# Exploring a minibinder's interface with hypoxanthine phosphoribosyltransferase

The target was hypoxanthine phosphoribosyltransferase from a Bacteroidota bacterium.

Target sequence: MNKRVKLWDRYFELFLSEEQIHERVKAIARELNKDYLGKRPIFVAVLNGSVHFASDITRFFHDKCELSFVKYTSYQGLQSTGKLQRLLGMQENIFGRHVILIEDIVDSGLTVAGICEELATFEPLSLRVATLLYKPKARIHPIKPDYVGFEIANDFVVGYGLDYNGLGRNLSEIYRSV

Starting binder: KYFTKEEIEELKRKFLKAKKLGKVPGHPKYIEYKKGAKELREKYKDKLDNPNLSDEEYKKIMKEIYADMMKLLNKL

Structure prediction before any mutation:
Amino acid sequence: MNKRVKLWDRYFELFLSEEQIHERVKAIARELNKDYLGKRPIFVAVLNGSVHFASDITRFFHDKCELSFVKYTSYQGLQSTGKLQRLLGMQENIFGRHVILIEDIVDSGLTVAGICEELATFEPLSLRVATLLYKPKARIHPIKPDYVGFEIANDFVVGYGLDYNGLGRNLSEIYRSV
Amino acid sequence: KYFTKEEIEELKRKFLKAKKLGKVPGHPKYIEYKKGAKELREKYKDKLDNPNLSDEEYKKIMKEIYADMMKLLNKL
Repeated sequence: MNKRVKLWDRYFELFLSEEQIHERVKAIARELNKDYLGKRPIFVAVLNGSVHFASDITRFFHDKCELSFVKYTSYQGLQSTGKLQRLLGMQENIFGRHVILIEDIVDSGLTVAGICEELATFEPLSLRVATLLYKPKARIHPIKPDYVGFEIANDFVVGYGLDYNGLGRNLSEIYRSV
Repeated sequence: KYFTKEEIEELKRKFLKAKKLGKVPGHPKYIEYKKGAKELREKYKDKLDNPNLSDEEYKKIMKEIYADMMKLLNKL
């Protein structure tokens, strides 16, 4: 039986250990170091869920880079269209920059596609998506992340930045709903 | 860091104007703008993808890109 945590009314069992997460994040960072050598990328992390992933990725990136944060939410009643309300926008110029969008999880792809469309308006030199978790079977939008930590089933998960009603982001491991 | 807050806001305003034109299918000004923007990205890619650039050289190129992009956007 796996380690369990309770958040509010729900129980979650251990799914991905801290060691598994760190080993995979280091592997992604090595790939990013190769792909972006000498390119001075700007990492754009989507709050709040990507906070740990973005921190670890950029600490393992060994060349010059910048890190910025954005925050979006869906408009009430428009989630199926991918229409987004921007709560915190880019403070930096990204035209002519190599941009790496960092997400905690991509499932339908609607949110990440909407953010990519908005960033593309500013004519970056390149735009790629790195996500810790990917649910390929939940896909609605054709966008595919360029860097994927783990492909997972359609489980509900918490930890390492992911929450259930505000709780669980601080867990060092990822747990799935039982 | 490369640009003042005012420069960034002006540039964002002009990009959003271009996006509005792009909502009209086949708008000739938007088509020409997108062609020009692609040419600028290609022109500067090799200059920027140079691991031997100093921080000052990189900043100078970013200022050149700003000037060229503003010229393109000001046609809209």

Every structure and every effect on binding described here was predicted by computer, and none was measured.

## The helices facing the target's Phe95 and Glu123

The first candidate tried F15L, and predicted binding dropped below that of the starting design, the initial baseline. Phe15, in the binder's first helix, had nestled against the target's Phe95, Thr121, Phe122 and Glu123. Leucine reached only Phe122, probably being too small to span this largely hydrophobic patch.

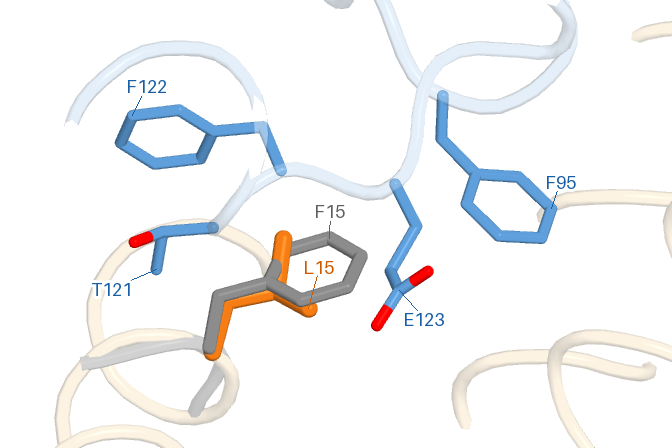
F15L, with the old side chain in gray, the new one in orange, and target residues Phe95, Thr121, Phe122 and Glu123 in blue. The close-ups each come from a single predicted structure, whose polar contacts are dashed; the text counts only contacts that most of the models share.

In terms of predicted binding, K34L made the binder inferior to the baseline. Lys34 in its second helix had formed a salt bridge with the target's Glu123, whereas leucine found no lasting partner. Removing positive charge near that acidic side chain may have been the cost.

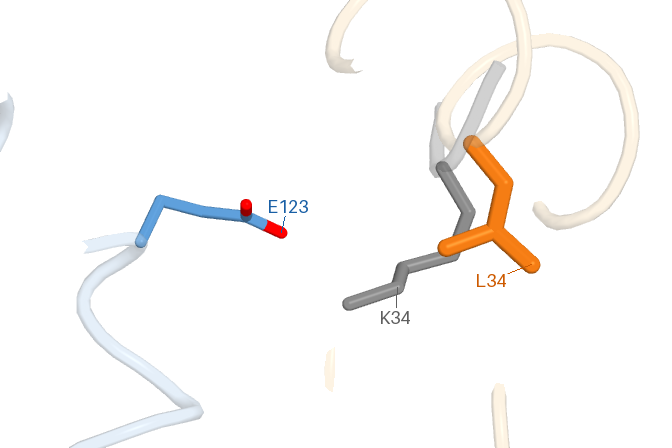
K34L beside the target's Glu123.

In the model, Y33R appeared to leave the binder worse at binding. The second helix traded a hydrogen bond to the target's Glu123 for a salt bridge. A charge pair is not automatically an upgrade, and tyrosine's rigid, uncharged ring perhaps suited this spot better.

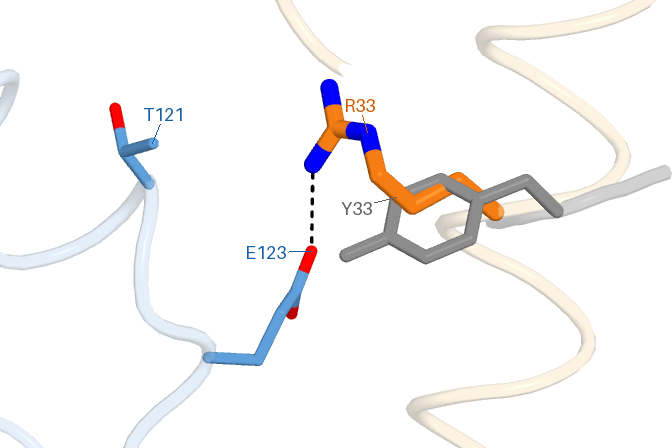
Y33R with the target's Thr121 and Glu123.

For predicted binding, M69Q was inconsequential, and it was not kept. Met69 in the binder's third helix had rested against the target's Phe95 and Glu123. Glutamine stayed on Phe95 and hydrogen-bonded to the target's Asn93, but the binder's Phe15 lost touch with Phe95 and Glu123, so gains and losses may have cancelled.

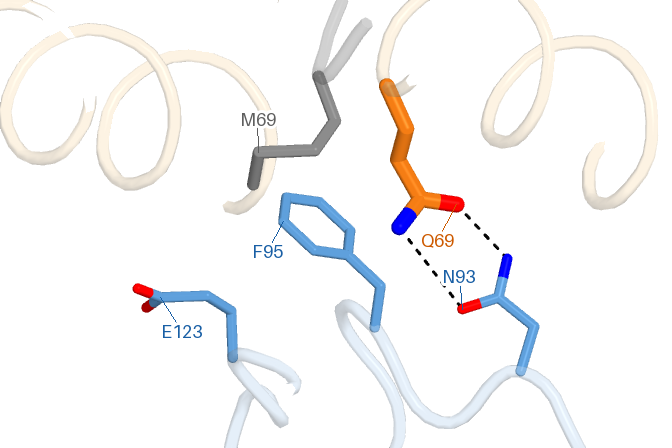
M69Q with the target's Asn93, Phe95 and Glu123.

## The third helix and the target's basic loops

Once D55W was introduced, the design became a far weaker binder in the model. Asp55, at the start of its third helix, had formed salt bridges with the target's Arg40 and Lys64. Bulky, neutral tryptophan held on to neither and the binder shifted, suggesting that the aspartate had been an anchor.

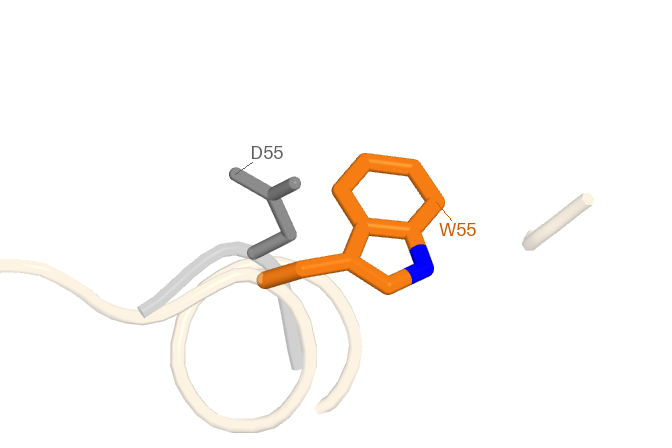
D55W, with the old binder laid onto the new pose and no target residue close enough to draw.

## Around the target's Asn93, Phe95 and Phe122

The next candidate tried K12Y, and computed binding fell. Lys12 in the binder's first helix had touched the target's Phe122 and hydrogen-bonded to its Met90 backbone. Tyrosine lay against both and bonded to the target's Glu92 backbone instead. The damage possibly arose farther away, where the binder's Leu53 and Ser54 lost their backbone hydrogen bonds to the target's Arg40.

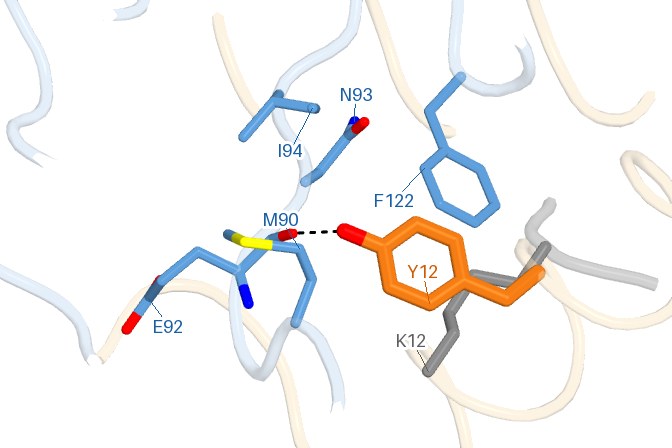
K12Y among the target's Met90, Glu92, Asn93, Ile94 and Phe122.

Y66F put the binder on par with the baseline for predicted binding and was not adopted. Neither ring at this third-helix position made a persistent contact with the target, so the hydroxyl presumably contributed little.

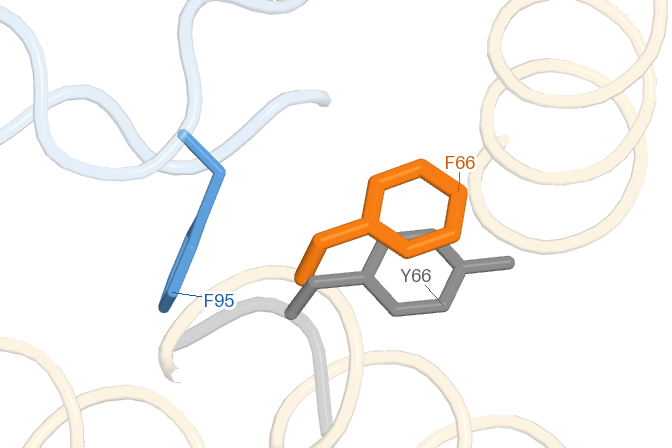
Y66F with the target's Phe95.

In the model, F15D appeared to leave the binder far worse at binding. The complex could not be predicted with confidence, leaving the aspartate's contacts unknown. A short, charged side chain was likely a poor substitute for a ring that had lain against the target's Phe95, Phe122 and acidic Glu123.

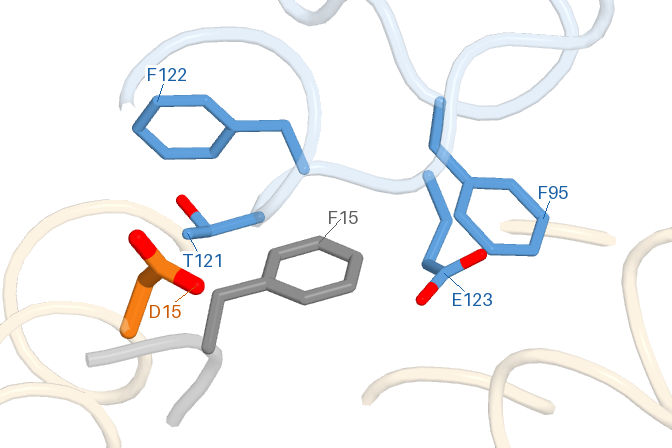
F15D with the target's Phe95, Thr121, Phe122 and Glu123.

For computed binding, F15V was harmful. Valine still met the target's Thr121 and Phe122 but fell short of Phe95 and Glu123. As with leucine, hydrophobicity alone seemed insufficient without phenylalanine's reach and broad face.

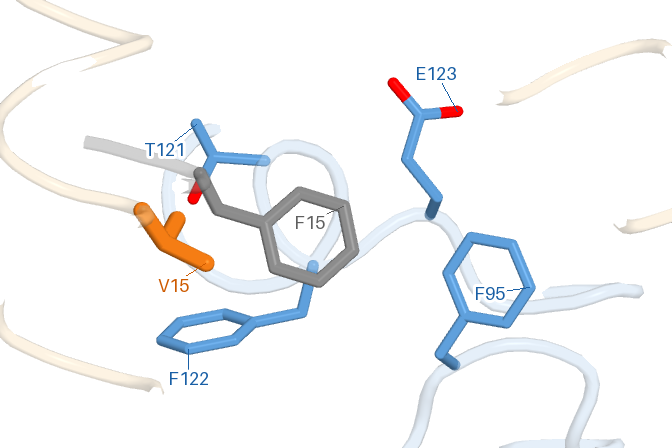
F15V with the target's Phe95, Thr121, Phe122 and Glu123.

With I8D introduced, the design became a tighter binder in the model, and this candidate became the baseline. Ile8 in the binder's first helix had only grazed the target's Gln91, Glu92 and Asn93. Aspartate settled against Asn93 and hydrogen-bonded to it, plausibly a better match for this polar stretch. Among other shifts, the binder's Phe3 and Leu16 picked up the target's Phe95 and Phe122, respectively.

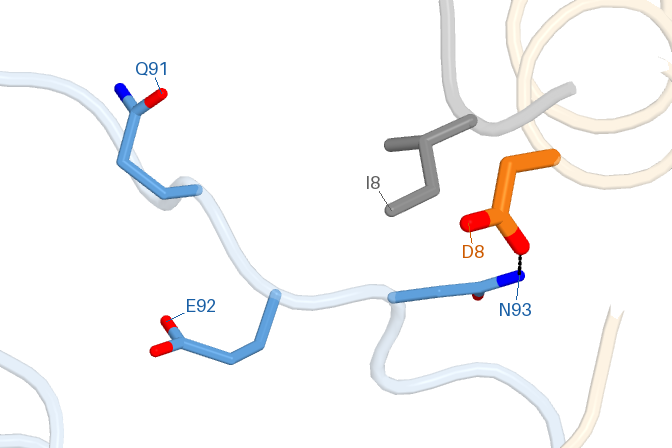
I8D beside the target's Gln91, Glu92 and Asn93.

## The binder's tip and its second and third helices

With Asp8 now in the binder, the next candidate tried L76Q, and predicted binding held steady. Neither side chain at the binder's C-terminus engaged the target consistently, and leucine stayed.

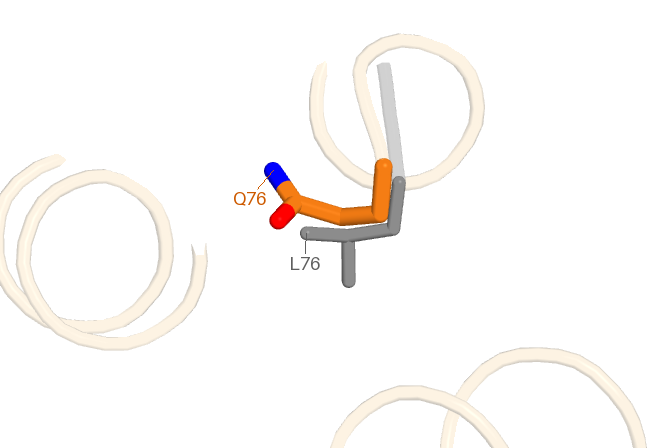
L76Q, with no target residue near enough to draw.

Y33E made the binder inferior to the baseline in computed binding. The binder's Tyr33 had leaned on the target's Glu123 and hydrogen-bonded to it. Glutamate instead brought like charges together, probably turning attraction into repulsion.

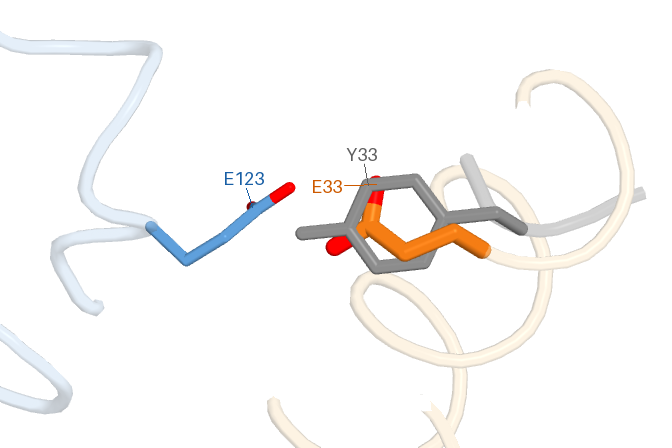
Y33E beside the target's Glu123.

In the model, M69W appeared to leave the binder worse at binding. Tryptophan touched the target's Phe95 and Glu123, as methionine had, while the binder's Tyr33 no longer sat snugly against Glu123. Crowding is possible, though these contacts do not clearly explain the decline.

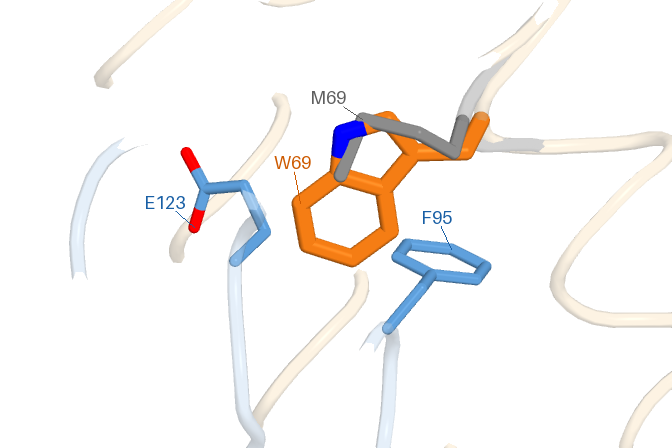
M69W with the target's Phe95 and Glu123.

For predicted binding, D55S was harmful. Serine gave up the salt bridges to the target's Arg40 and Lys64 and formed nothing lasting in their place. With both a small and a large neutral replacement faring worse, the missing negative charge was the likely common cause.

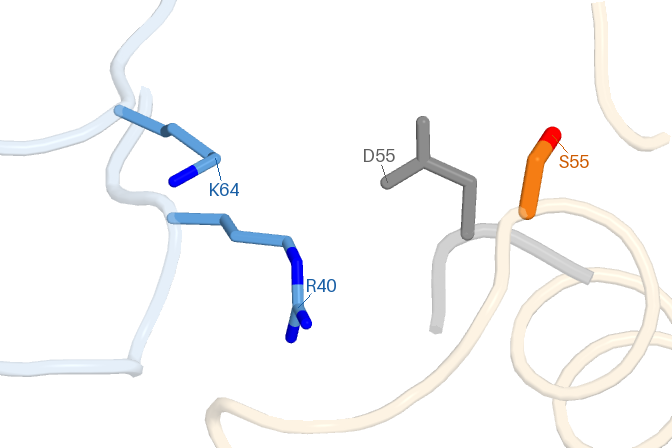
D55S with the target's Arg40 and Lys64.

Once A37L was introduced, the design was predicted to be a far weaker binder. Ala37 in its second helix had merely brushed the target's Glu123. Leucine pressed against that residue, and the binder's Tyr33 lost its hold on it, hydrogen bond included. The added bulk seemed to displace a more valuable interaction.

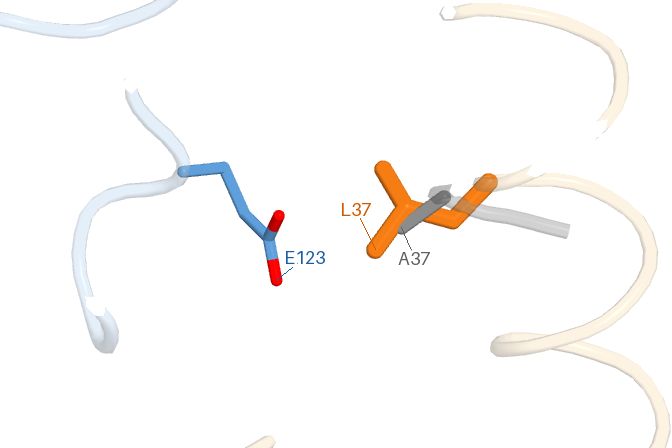
A37L beside the target's Glu123.

Another candidate tried I65F, and predicted binding rose, so the mutation joined I8D in the baseline. Ile65 in the binder's third helix had contacted only the target's Phe95, while phenylalanine also extended to Gly96 and Leu125. The larger ring probably covered hydrophobic surface that isoleucine had left open.

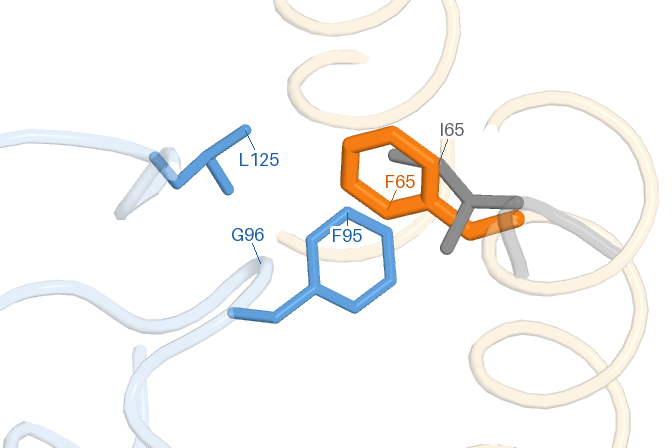
I65F with the target's Phe95, Gly96 and Leu125.

## Opposite the target's Glu123 and Arg40

In computed binding, K34R left the binder on par with the baseline, and lysine was retained. Arginine did not maintain the salt bridge to the target's Glu123. Set beside K34L, which was tested on an earlier baseline, this hinted that nearby positive charge mattered more than the bridge itself.

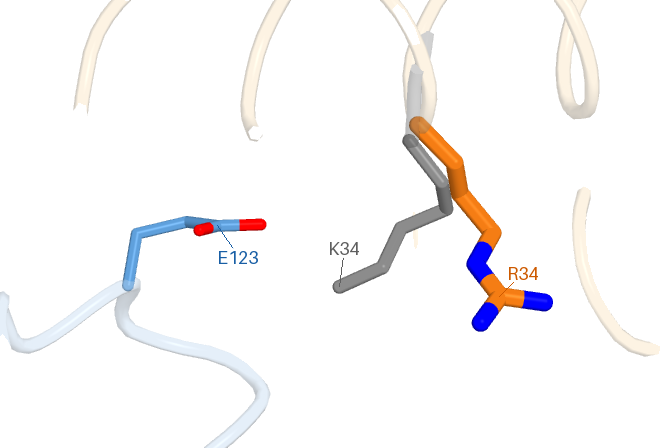
K34R with the target's Glu123.

For predicted binding, S54M was inconsequential and was not carried forward. Ser54, in the loop before the binder's third helix, had hydrogen-bonded through its backbone to the target's Arg40. Methionine only skimmed Arg40, suggesting that this bond on its own was dispensable.

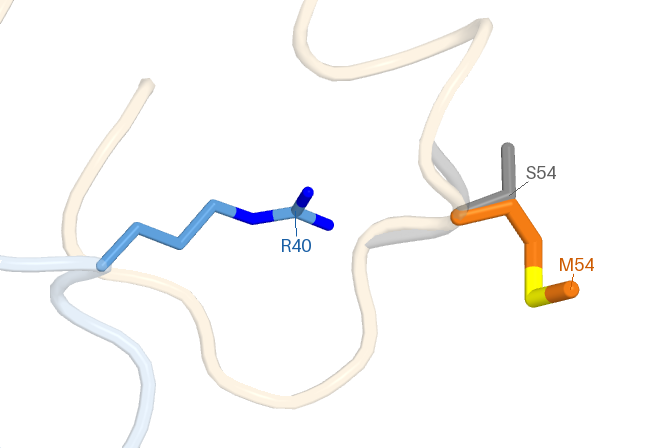
S54M beside the target's Arg40.

## The interface as a whole

The best design combined I8D and I65F. It had a confidently modelled interface and was predicted to bind far better than the starting binder.

Final sequence: KYFTKEEDEELKRKFLKAKKLGKVPGHPKYIEYKKGAKELREKYKDKLDNPNLSDEEYKKIMKEFYADMMKLLNKL

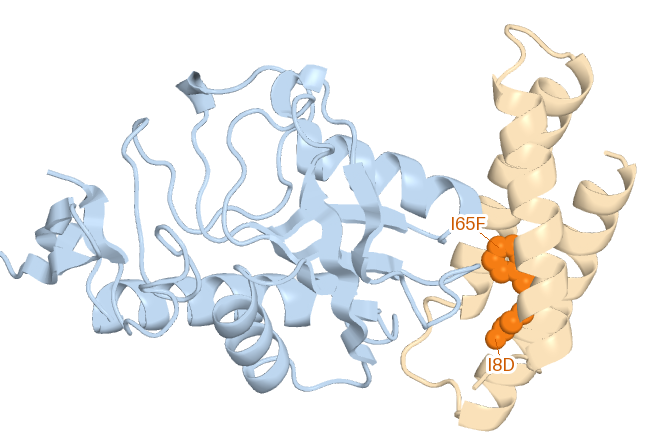
The whole final complex, with the target in pale blue, the binder in pale orange and the side chains that differ from the start as orange spheres.

The predictions favored aromatic cover for the target's hydrophobic surface: the binder's Phe15 across the target's Phe95 and Phe122, and the binder's Phe65 across the target's Phe95, Gly96 and Leu125. They also favored aspartate at binder position 8, to hydrogen-bond with the target's Asn93, and at 55, to pair with the target's Arg40 and Lys64. Around the target's Glu123, the preferred binder had tyrosine at 33, a positive side chain at 34, a small alanine at 37 and a slender methionine or glutamine at 69.

Binder positions 54, 66 and 76 tolerated the substitutions tried. The changes to avoid, by these predictions, were shrinking Phe15, neutralizing Asp55, putting either charge at 33 or leucine at 34, and adding bulk at 12, 37 or 69, where a larger side chain could touch the target yet cost the binder contacts elsewhere.